Designing a nanobody against SimB

This site on SimB poses a mixed chemical problem. A helix rich in glutamate runs beside nonpolar side chains and a stretch of loop, so a binder must cover greasy surface while compensating any charged or polar groups it takes away from water.

The SimB sequence is: MLIRLFLVLSFLTFNVFADEVDFSKVDCNSVETRKALIEEYNEILSSYGITVVDSYNQKTIQKEINKLVCYGVYKYSDGSSEYVIYKAYPNSLGELISEFKPINE

The starting nanobody is: QVQLQESGGGLVQAGGSLRLSCAASGYTLSNRPMGWYRQAPGKEREFVAAILMFGLTQYADSVKGRFTISRDNAKNTVYLQMNSLKPEDTAVYYCAAALRFSGSEFDYWGQGTQVTVSS

This is the structural model for those sequences.
């Protein structure tokens, strides 16, 4: 597939009552984290007809209270690959937002 | 259809410990949010603990330091280790699961397991 997706998606998380989400011990390149990111991204991508089949070379750009930024490669079902920035953070309402943004420049 | 089955409840003396289990069937919940809530008679259901993506955990202030949520993805099961139990921990404990990685509420609930802490 030659079409690249430009996705900036915001998600509301489940009904969680804690004020803070502590990402400080997350490793974006761990097997557990890469599996979780693939699962979440595929749920988003299911409406666009493309599937993530692999993720690798993930770098943890920020990991702190209420902020996670990962950056790395996602490989798709059509054989293409691209770098994607993942961010997770709470909004002003205390809802956890996550988003995937492909980098295509 | 997701089904959640709690186990491990019972009667325990104050200061004691219990371990609750919640096995999910009909769907693999691996990295999706799961949690525990409780409801005492005449009270509203209250949040106890949750385990989120990346293994992140959250706790109600009333249980912080005493309760530990954990997950075994191979068994599709979440646990609640309850230590230093107090009579005010007496409640029906409900397991909950979200089918979405995002959203504001849990989608599925178990039948509940009774925990009774005697003084």

All structures and outcomes here are computed predictions, with no affinity measurements to support them. Residues are numbered sequentially along each chain, not by an antibody scheme. Every edit is in the binder, whose binding loops are CDR1, CDR2 and CDR3. Each mutant is made from and compared with the incumbent, the best design so far.

What happens on changing leucine 52 to glycine and glutamate 105 to threonine? Leu52 in CDR2 has no consistent partner, and Glu105 in CDR3 only grazes target Thr13 and Phe14. The mutant comes out behind in the prediction and cannot be placed reliably on SimB. Such sparse contacts do not explain the loss, although glycine may loosen CDR2.

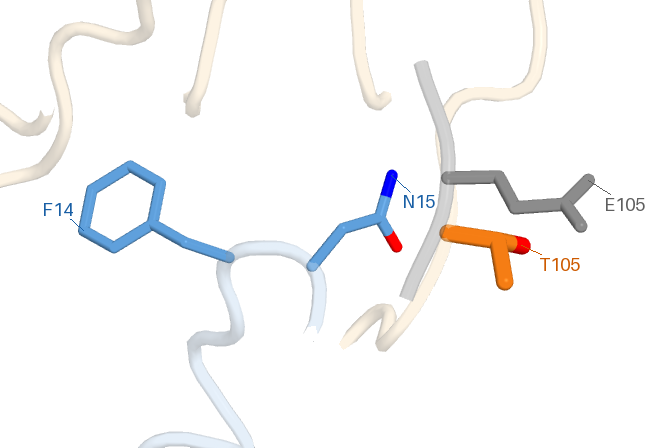
Glutamate 105 to threonine near target Phe14 and Asn15, with the old side chain gray, the new one orange and target residues blue. Each close-up shows one of several predicted models, with close polar atoms joined by dashes; the discussion ignores those that don't recur across predictions.

How does phenylalanine 54 to glycine fare? This CDR2 ring lies against target Phe23, Val26, Thr33, Ala36, Leu37, Leu68 and Tyr86. The prediction puts the mutant far behind, with no dependable binding arrangement. Glycine has no side chain to fill that largely nonpolar pocket, so the edit probably removes a hydrophobic anchor.

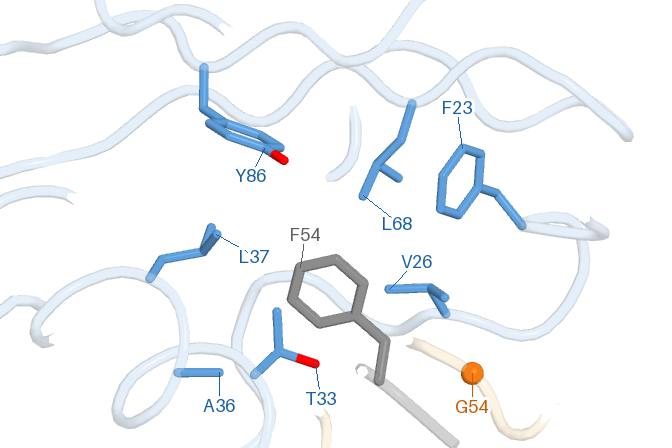
Phenylalanine 54 to glycine among target Phe23, Val26, Leu37, Leu68 and Tyr86.

What follows from glutamine 58 to methionine with phenylalanine 106 to asparagine? Gln58 in CDR2 rests on target Ala18 and hydrogen-bonds to the backbone of target Glu20, while Phe106 in CDR3 makes no lasting contact. This mutant comes out far behind, its position uncertain. Methionine cannot reproduce the amide's hydrogen bonding, a plausible cause, though either edit could be responsible.

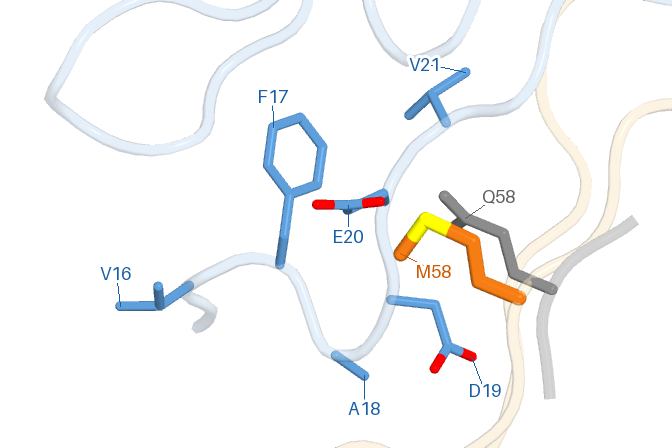
Glutamine 58 to methionine beside target Val16 through Val21.

What if glutamine 58 to methionine is paired with serine 102 to asparagine? Gln58 holds the target backbone as before, and Ser102 in CDR3 has no regular partner. Again the mutant falls far behind in the prediction and finds no convincing placement. Suspicion rests on the shared methionine, although neither pair isolates it.

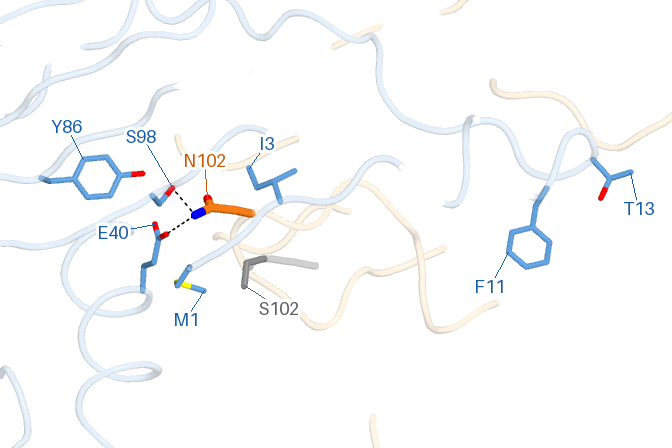
Serine 102 to asparagine near target Thr13, Glu40, Tyr86 and Ser98.

How does glutamine 58 to arginine do alone? The glutamine's partners, target Ala18 and Glu20, lie in a loop carrying acidic residues. The mutant comes out far behind, and no trustworthy complex emerges. Positive charge apparently cannot substitute for a neutral amide of suitable length to meet the backbone.

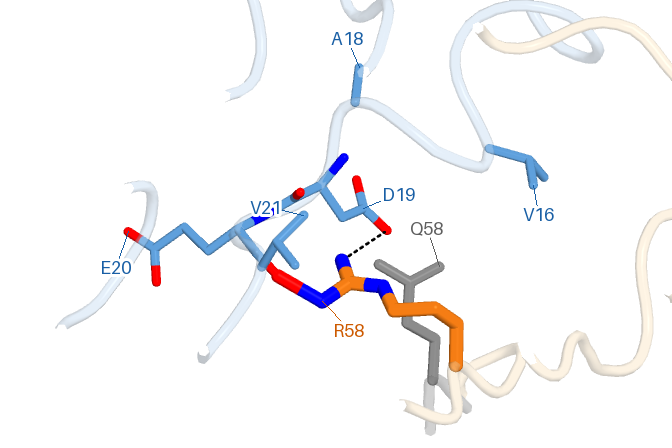
Glutamine 58 to arginine beside target Ala18, Asp19 and Glu20.

What does phenylalanine 101 to tyrosine do? This CDR3 ring leans on target Glu39 and Glu40. The mutant comes out about level in the prediction, so the starting design stays the incumbent. Tyr101 touches target Glu40 but no longer Glu39, and its hydroxyl seems tolerated without adding a net benefit.

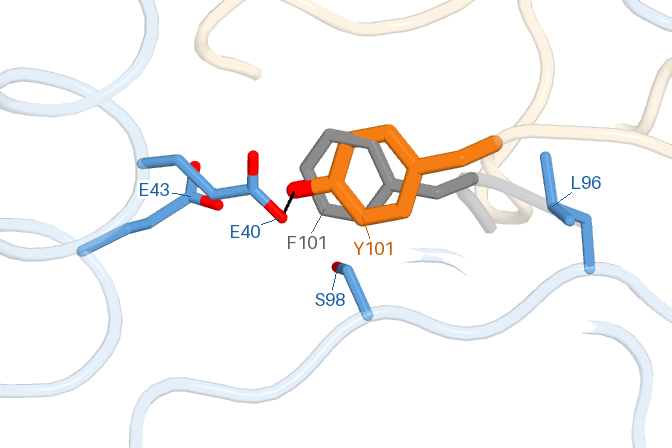
Phenylalanine 101 to tyrosine near target Glu40 and Glu43, with the old binder laid onto the new pose.

What about asparagine 31 to histidine? Asn31 in CDR1 touches target Ala36 and hydrogen-bonds to target Glu39. The mutant comes out ahead in the prediction and becomes the incumbent. His31 gives up that bond but lies against target Lys35, Ala36 and Glu39. Elsewhere, binder Ala50 reaches target Phe17 and binder Met53 reaches target Leu37. The flat ring probably covers the helix better than the smaller amide.

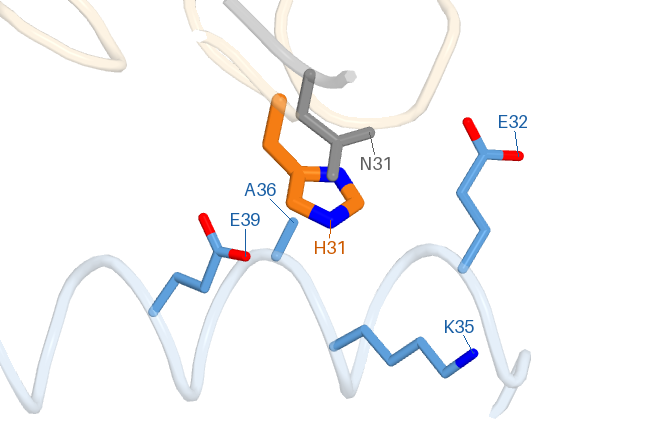
Asparagine 31 to histidine beside target Glu32, Lys35, Ala36 and Glu39.

Where do serine 30 to glycine and glutamine 58 to alanine leave the design? Ser30 in CDR1 hydrogen-bonds to target Glu39, while Gln58 now touches target Phe17 and keeps its bond to the target's Glu20 backbone. The mutant lands far behind, with no reliable docking position. Both edits remove a hydrogen-bonding group, but the earlier mutants point toward position 58.

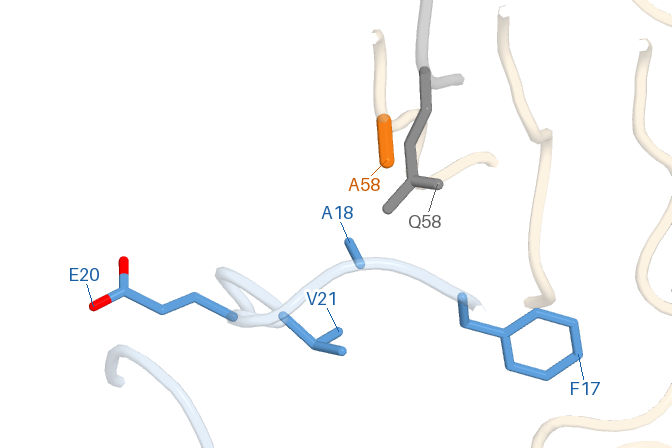
Glutamine 58 to alanine beside target Phe17, Ala18, Glu20 and Val21.

What comes of leucine 29 to phenylalanine with arginine 32 to lysine, both in CDR1? Leu29 has no persistent target contact, and Arg32 forms a salt bridge with target Glu43. The pair comes out ahead in the prediction, and both edits are carried forward. Phe29 likewise lacks a steady partner and Lys32 keeps the bridge, but the binder shifts. Its Pro33 meets target Phe17, its Arg100 bonds to the backbone of target Leu96, and its Met53 trades target Ala36, Leu37 and Glu40 for Phe23. The gain may therefore be indirect, through the seating of the loops, and neither edit can claim it alone.

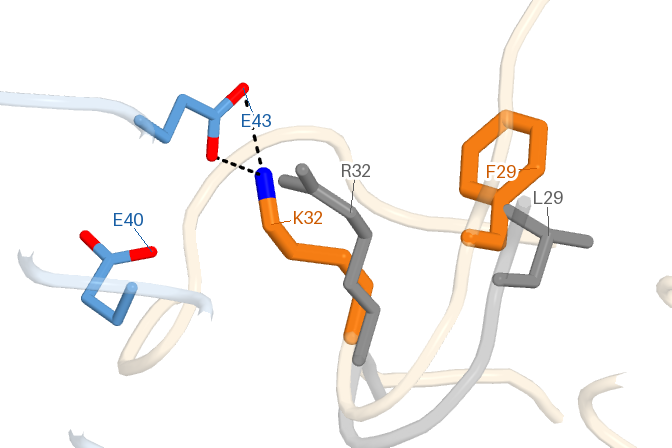
Arginine 32 to lysine and leucine 29 to phenylalanine, with target Glu40 and Glu43.

How do threonine 28 to isoleucine and glutamine 58 to alanine compare with this incumbent? Thr28 in CDR1 has no stable contact, whereas Gln58 touches target Ala18 and bonds to the target's Glu20 backbone. The prediction leaves the mutant far behind and its placement unresolved. Alanine's inability to make that bond is the likelier explanation, though isoleucine may contribute.

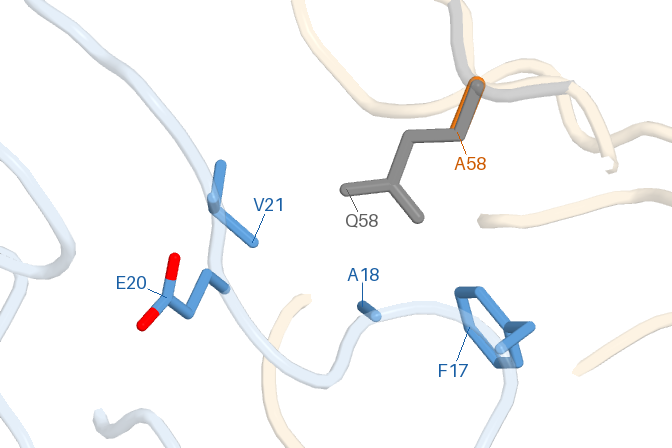
Glutamine 58 to alanine near target Phe17, Ala18 and Glu20, with the mutant laid onto the earlier design's pose.

What is the effect of leucine 56 to tyrosine with serine 102 to alanine? Leu56 in CDR2 sits against target Phe23 and Val26. Ser102 now touches target Leu96 and hydrogen-bonds to its backbone, as well as to the backbone and side chain of target Ser98. The mutant comes out far behind, without a well-defined complex. Tyrosine may crowd the nonpolar patch, alanine lacks the bonding hydroxyl, and the two effects cannot be separated.

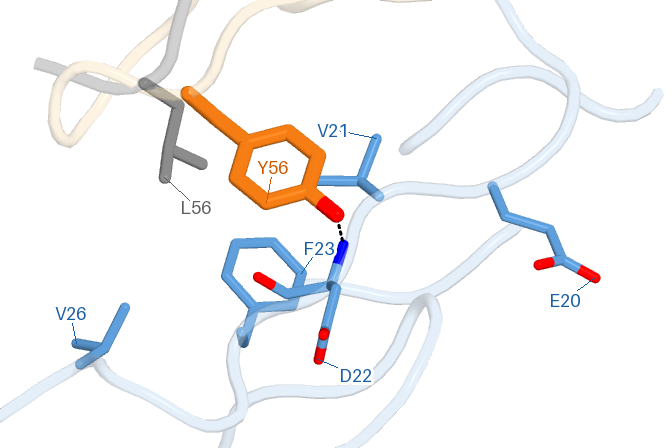
Leucine 56 to tyrosine beside target Val21, Asp22, Phe23 and Val26.

How about phenylalanine 101 to histidine with serine 104 to tyrosine? Phe101 now nestles against target Ala36, Leu37, Glu40 and Tyr86, while Ser104 in CDR3 brushes target Val16 and Phe17. This mutant ends up far behind in the prediction. His101 retains only target Glu40, Tyr104 meets target Glu95, and CDR3 loses its bonds to the backbone of target Leu96 and Ser98. A smaller, more polar ring probably suits the partly nonpolar surface poorly, and the bulky tyrosine may displace the loop.

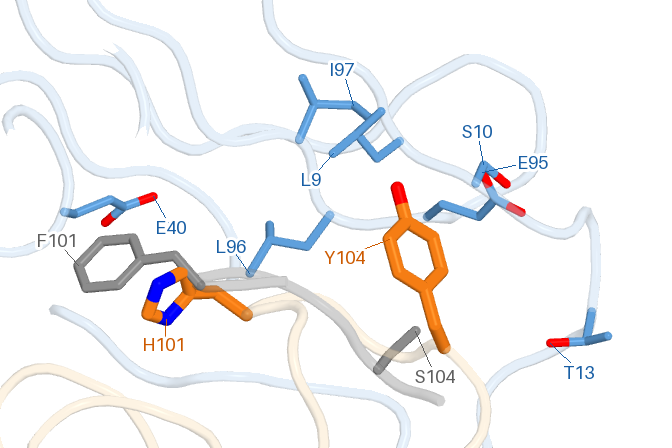
Phenylalanine 101 to histidine and serine 104 to tyrosine near target Glu40, Glu95 and Leu96.

What happens with histidine 31 to asparagine and serine 104 to glutamate? His31 covers target Ala36 and Glu39, and Ser104 skims target Val16 and Phe17. The mutant comes out far behind. Asn31 keeps only target Ala36, Glu104 scarcely reaches target Asn15, and the binder moves, taking its Pro33 and Ala50 off target Phe17. Reduced helix coverage and extra negative charge against an acidic target could both matter.

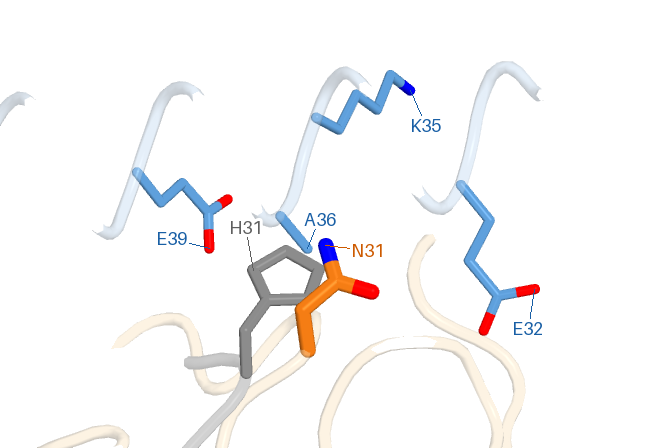
Histidine 31 to asparagine beside target Glu32, Lys35, Ala36 and Glu39.

And if histidine 31 to asparagine accompanies serine 102 to arginine? His31 lies on target Ala36 and Glu39, while Ser102 bonds to target Leu96 and Ser98. In the prediction, this pair comes out behind. Asn31 touches target Ala36 and bonds to Glu39 of the same helix. Arg102 forms a salt bridge with target Glu40 and hydrogen bonds with target Tyr86 and Ser98, but other binder residues lose contact with target Phe17, Phe23 and the Leu96 backbone. The new polar bonds apparently fail to repay those losses and the missing ring.

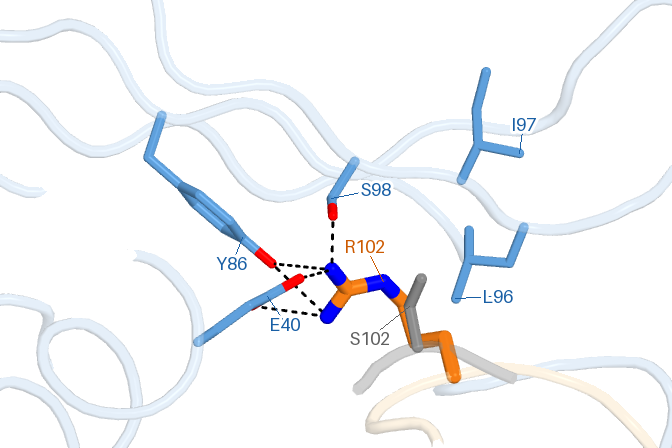
Serine 102 to arginine among target Glu40, Tyr86, Leu96 and Ser98.

What results from serine 30 to glycine with methionine 53 to isoleucine? Ser30 hydrogen-bonds to target Glu39, and Met53 in CDR2 touches target Phe23. The mutant comes out ahead in the prediction and takes over as incumbent. Gly30 hardly meets target Glu39, while Ile53 fits against target Phe14, Ala36 and Glu40. The binder shifts, losing the bridge from its Lys32 to target Glu43, but its His31 gains hydrogen bonds to target Glu32 and Glu39 and contact with target Lys35. Flexible glycine and branched isoleucine may together seat the loops better on the helix. Glycine's acceptance here also suggests that the alanine at 58 drove their earlier joint loss.

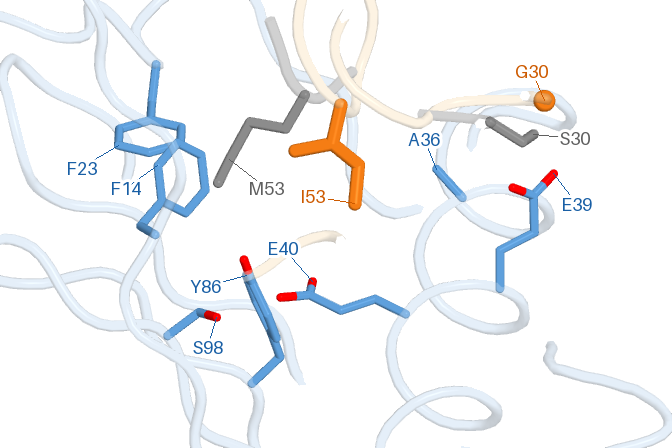
Methionine 53 to isoleucine and serine 30 to glycine near target Phe14, Ala36, Glu39 and Glu40.

How does histidine 31 to asparagine fare alongside glutamine 58 to lysine? His31 now engages target Glu32, Lys35, Ala36 and Glu39, and Gln58 bonds to the backbone of target Phe17, Ala18 and Glu20. The prediction places the mutant far behind. Asn31 keeps target Ala36 and Glu39, while Lys58 turns to target Val16 and forms a salt bridge with target Asp19. In the shifted complex, binder Phe47 and Ala50 leave target Phe17. A salt bridge again seems inadequate compensation, though both edits may share the cost.

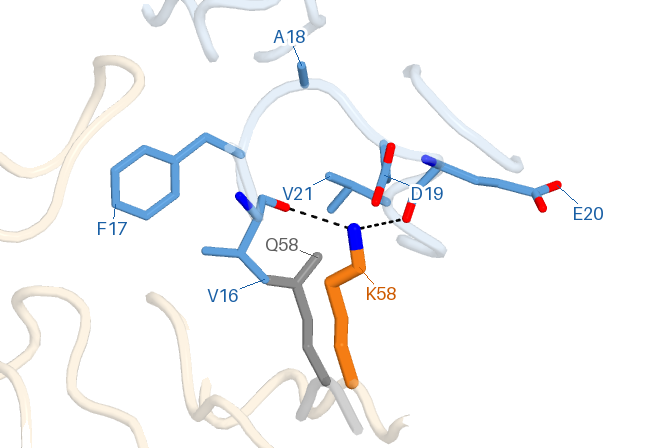
Glutamine 58 to lysine beside target Val16 through Val21.

What do phenylalanine 101 to arginine and serine 102 to aspartate bring? Phe101 lies along target Glu39, Glu40 and Glu43, its backbone bonding to the last of these. Ser102 touches target Leu12 and bonds through its backbone to target Asn15. The mutant comes out far behind in the prediction. Arg101 meets target Leu12 and forms salt bridges with target Glu40 and Glu43, but Asp102 has no steady partner and binder His31 loses target Glu32 and Lys35. The charge pairs may not repay the cost of shedding water and losing the ring, and aspartate may be repelled by the acidic surface.

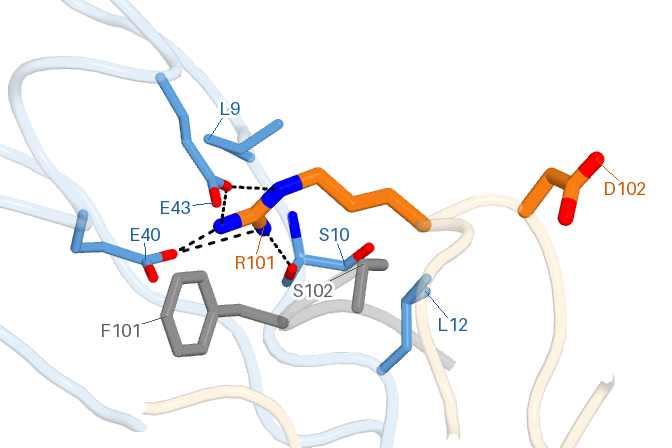
Phenylalanine 101 to arginine and serine 102 to aspartate near target Leu12, Glu40 and Glu43, with the old binder laid onto the new pose.

The best design overall combines leucine 29 to phenylalanine, serine 30 to glycine, asparagine 31 to histidine, arginine 32 to lysine and methionine 53 to isoleucine. It comes out far ahead of the start in the prediction, with a confidently modelled interface.

Its sequence is: QVQLQESGGGLVQAGGSLRLSCAASGYTFGHKPMGWYRQAPGKEREFVAAILIFGLTQYADSVKGRFTISRDNAKNTVYLQMNSLKPEDTAVYYCAAALRFSGSEFDYWGQGTQVTVSS

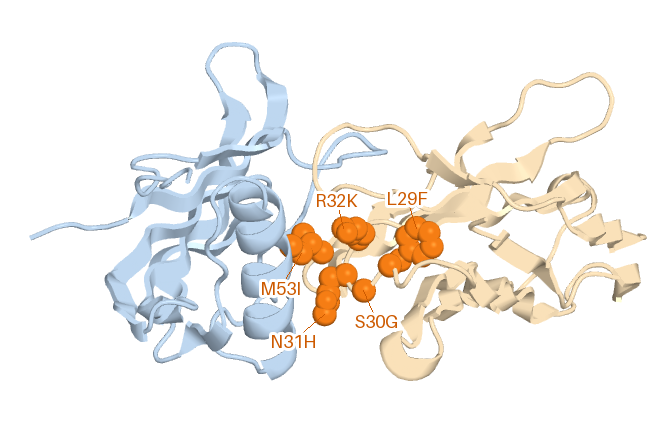
The whole final complex, with SimB pale blue, the binder pale orange and side chains that differ from the start as orange spheres.

Against SimB, the predictions favor a large hydrophobic side chain, phenylalanine, at binder position 54 to fill the pocket, glutamine at 58 to hydrogen-bond to the target loop's backbone, and histidine at 31 to cover the helix. Single edits support each of these. Position 101 appears to suit a large aromatic ring, with tyrosine about equal to phenylalanine in the starting design. Phe29 with Lys32, and Gly30 with Ile53, are supported only as pairs. The best model also keeps binder Leu56 on target Phe23, retains small serines at 102 and 104, and gathers binder Pro33, Phe47, Ala50, Leu52 and Phe106 around target Phe17.

The predictions disfavor stripping the ring from position 54, replacing the binder's Gln58, or trading close packing and backbone hydrogen bonds for charge. Although the site is acidic, every mutant that puts arginine or lysine in place of a neutral residue comes out behind, even where new salt bridges form.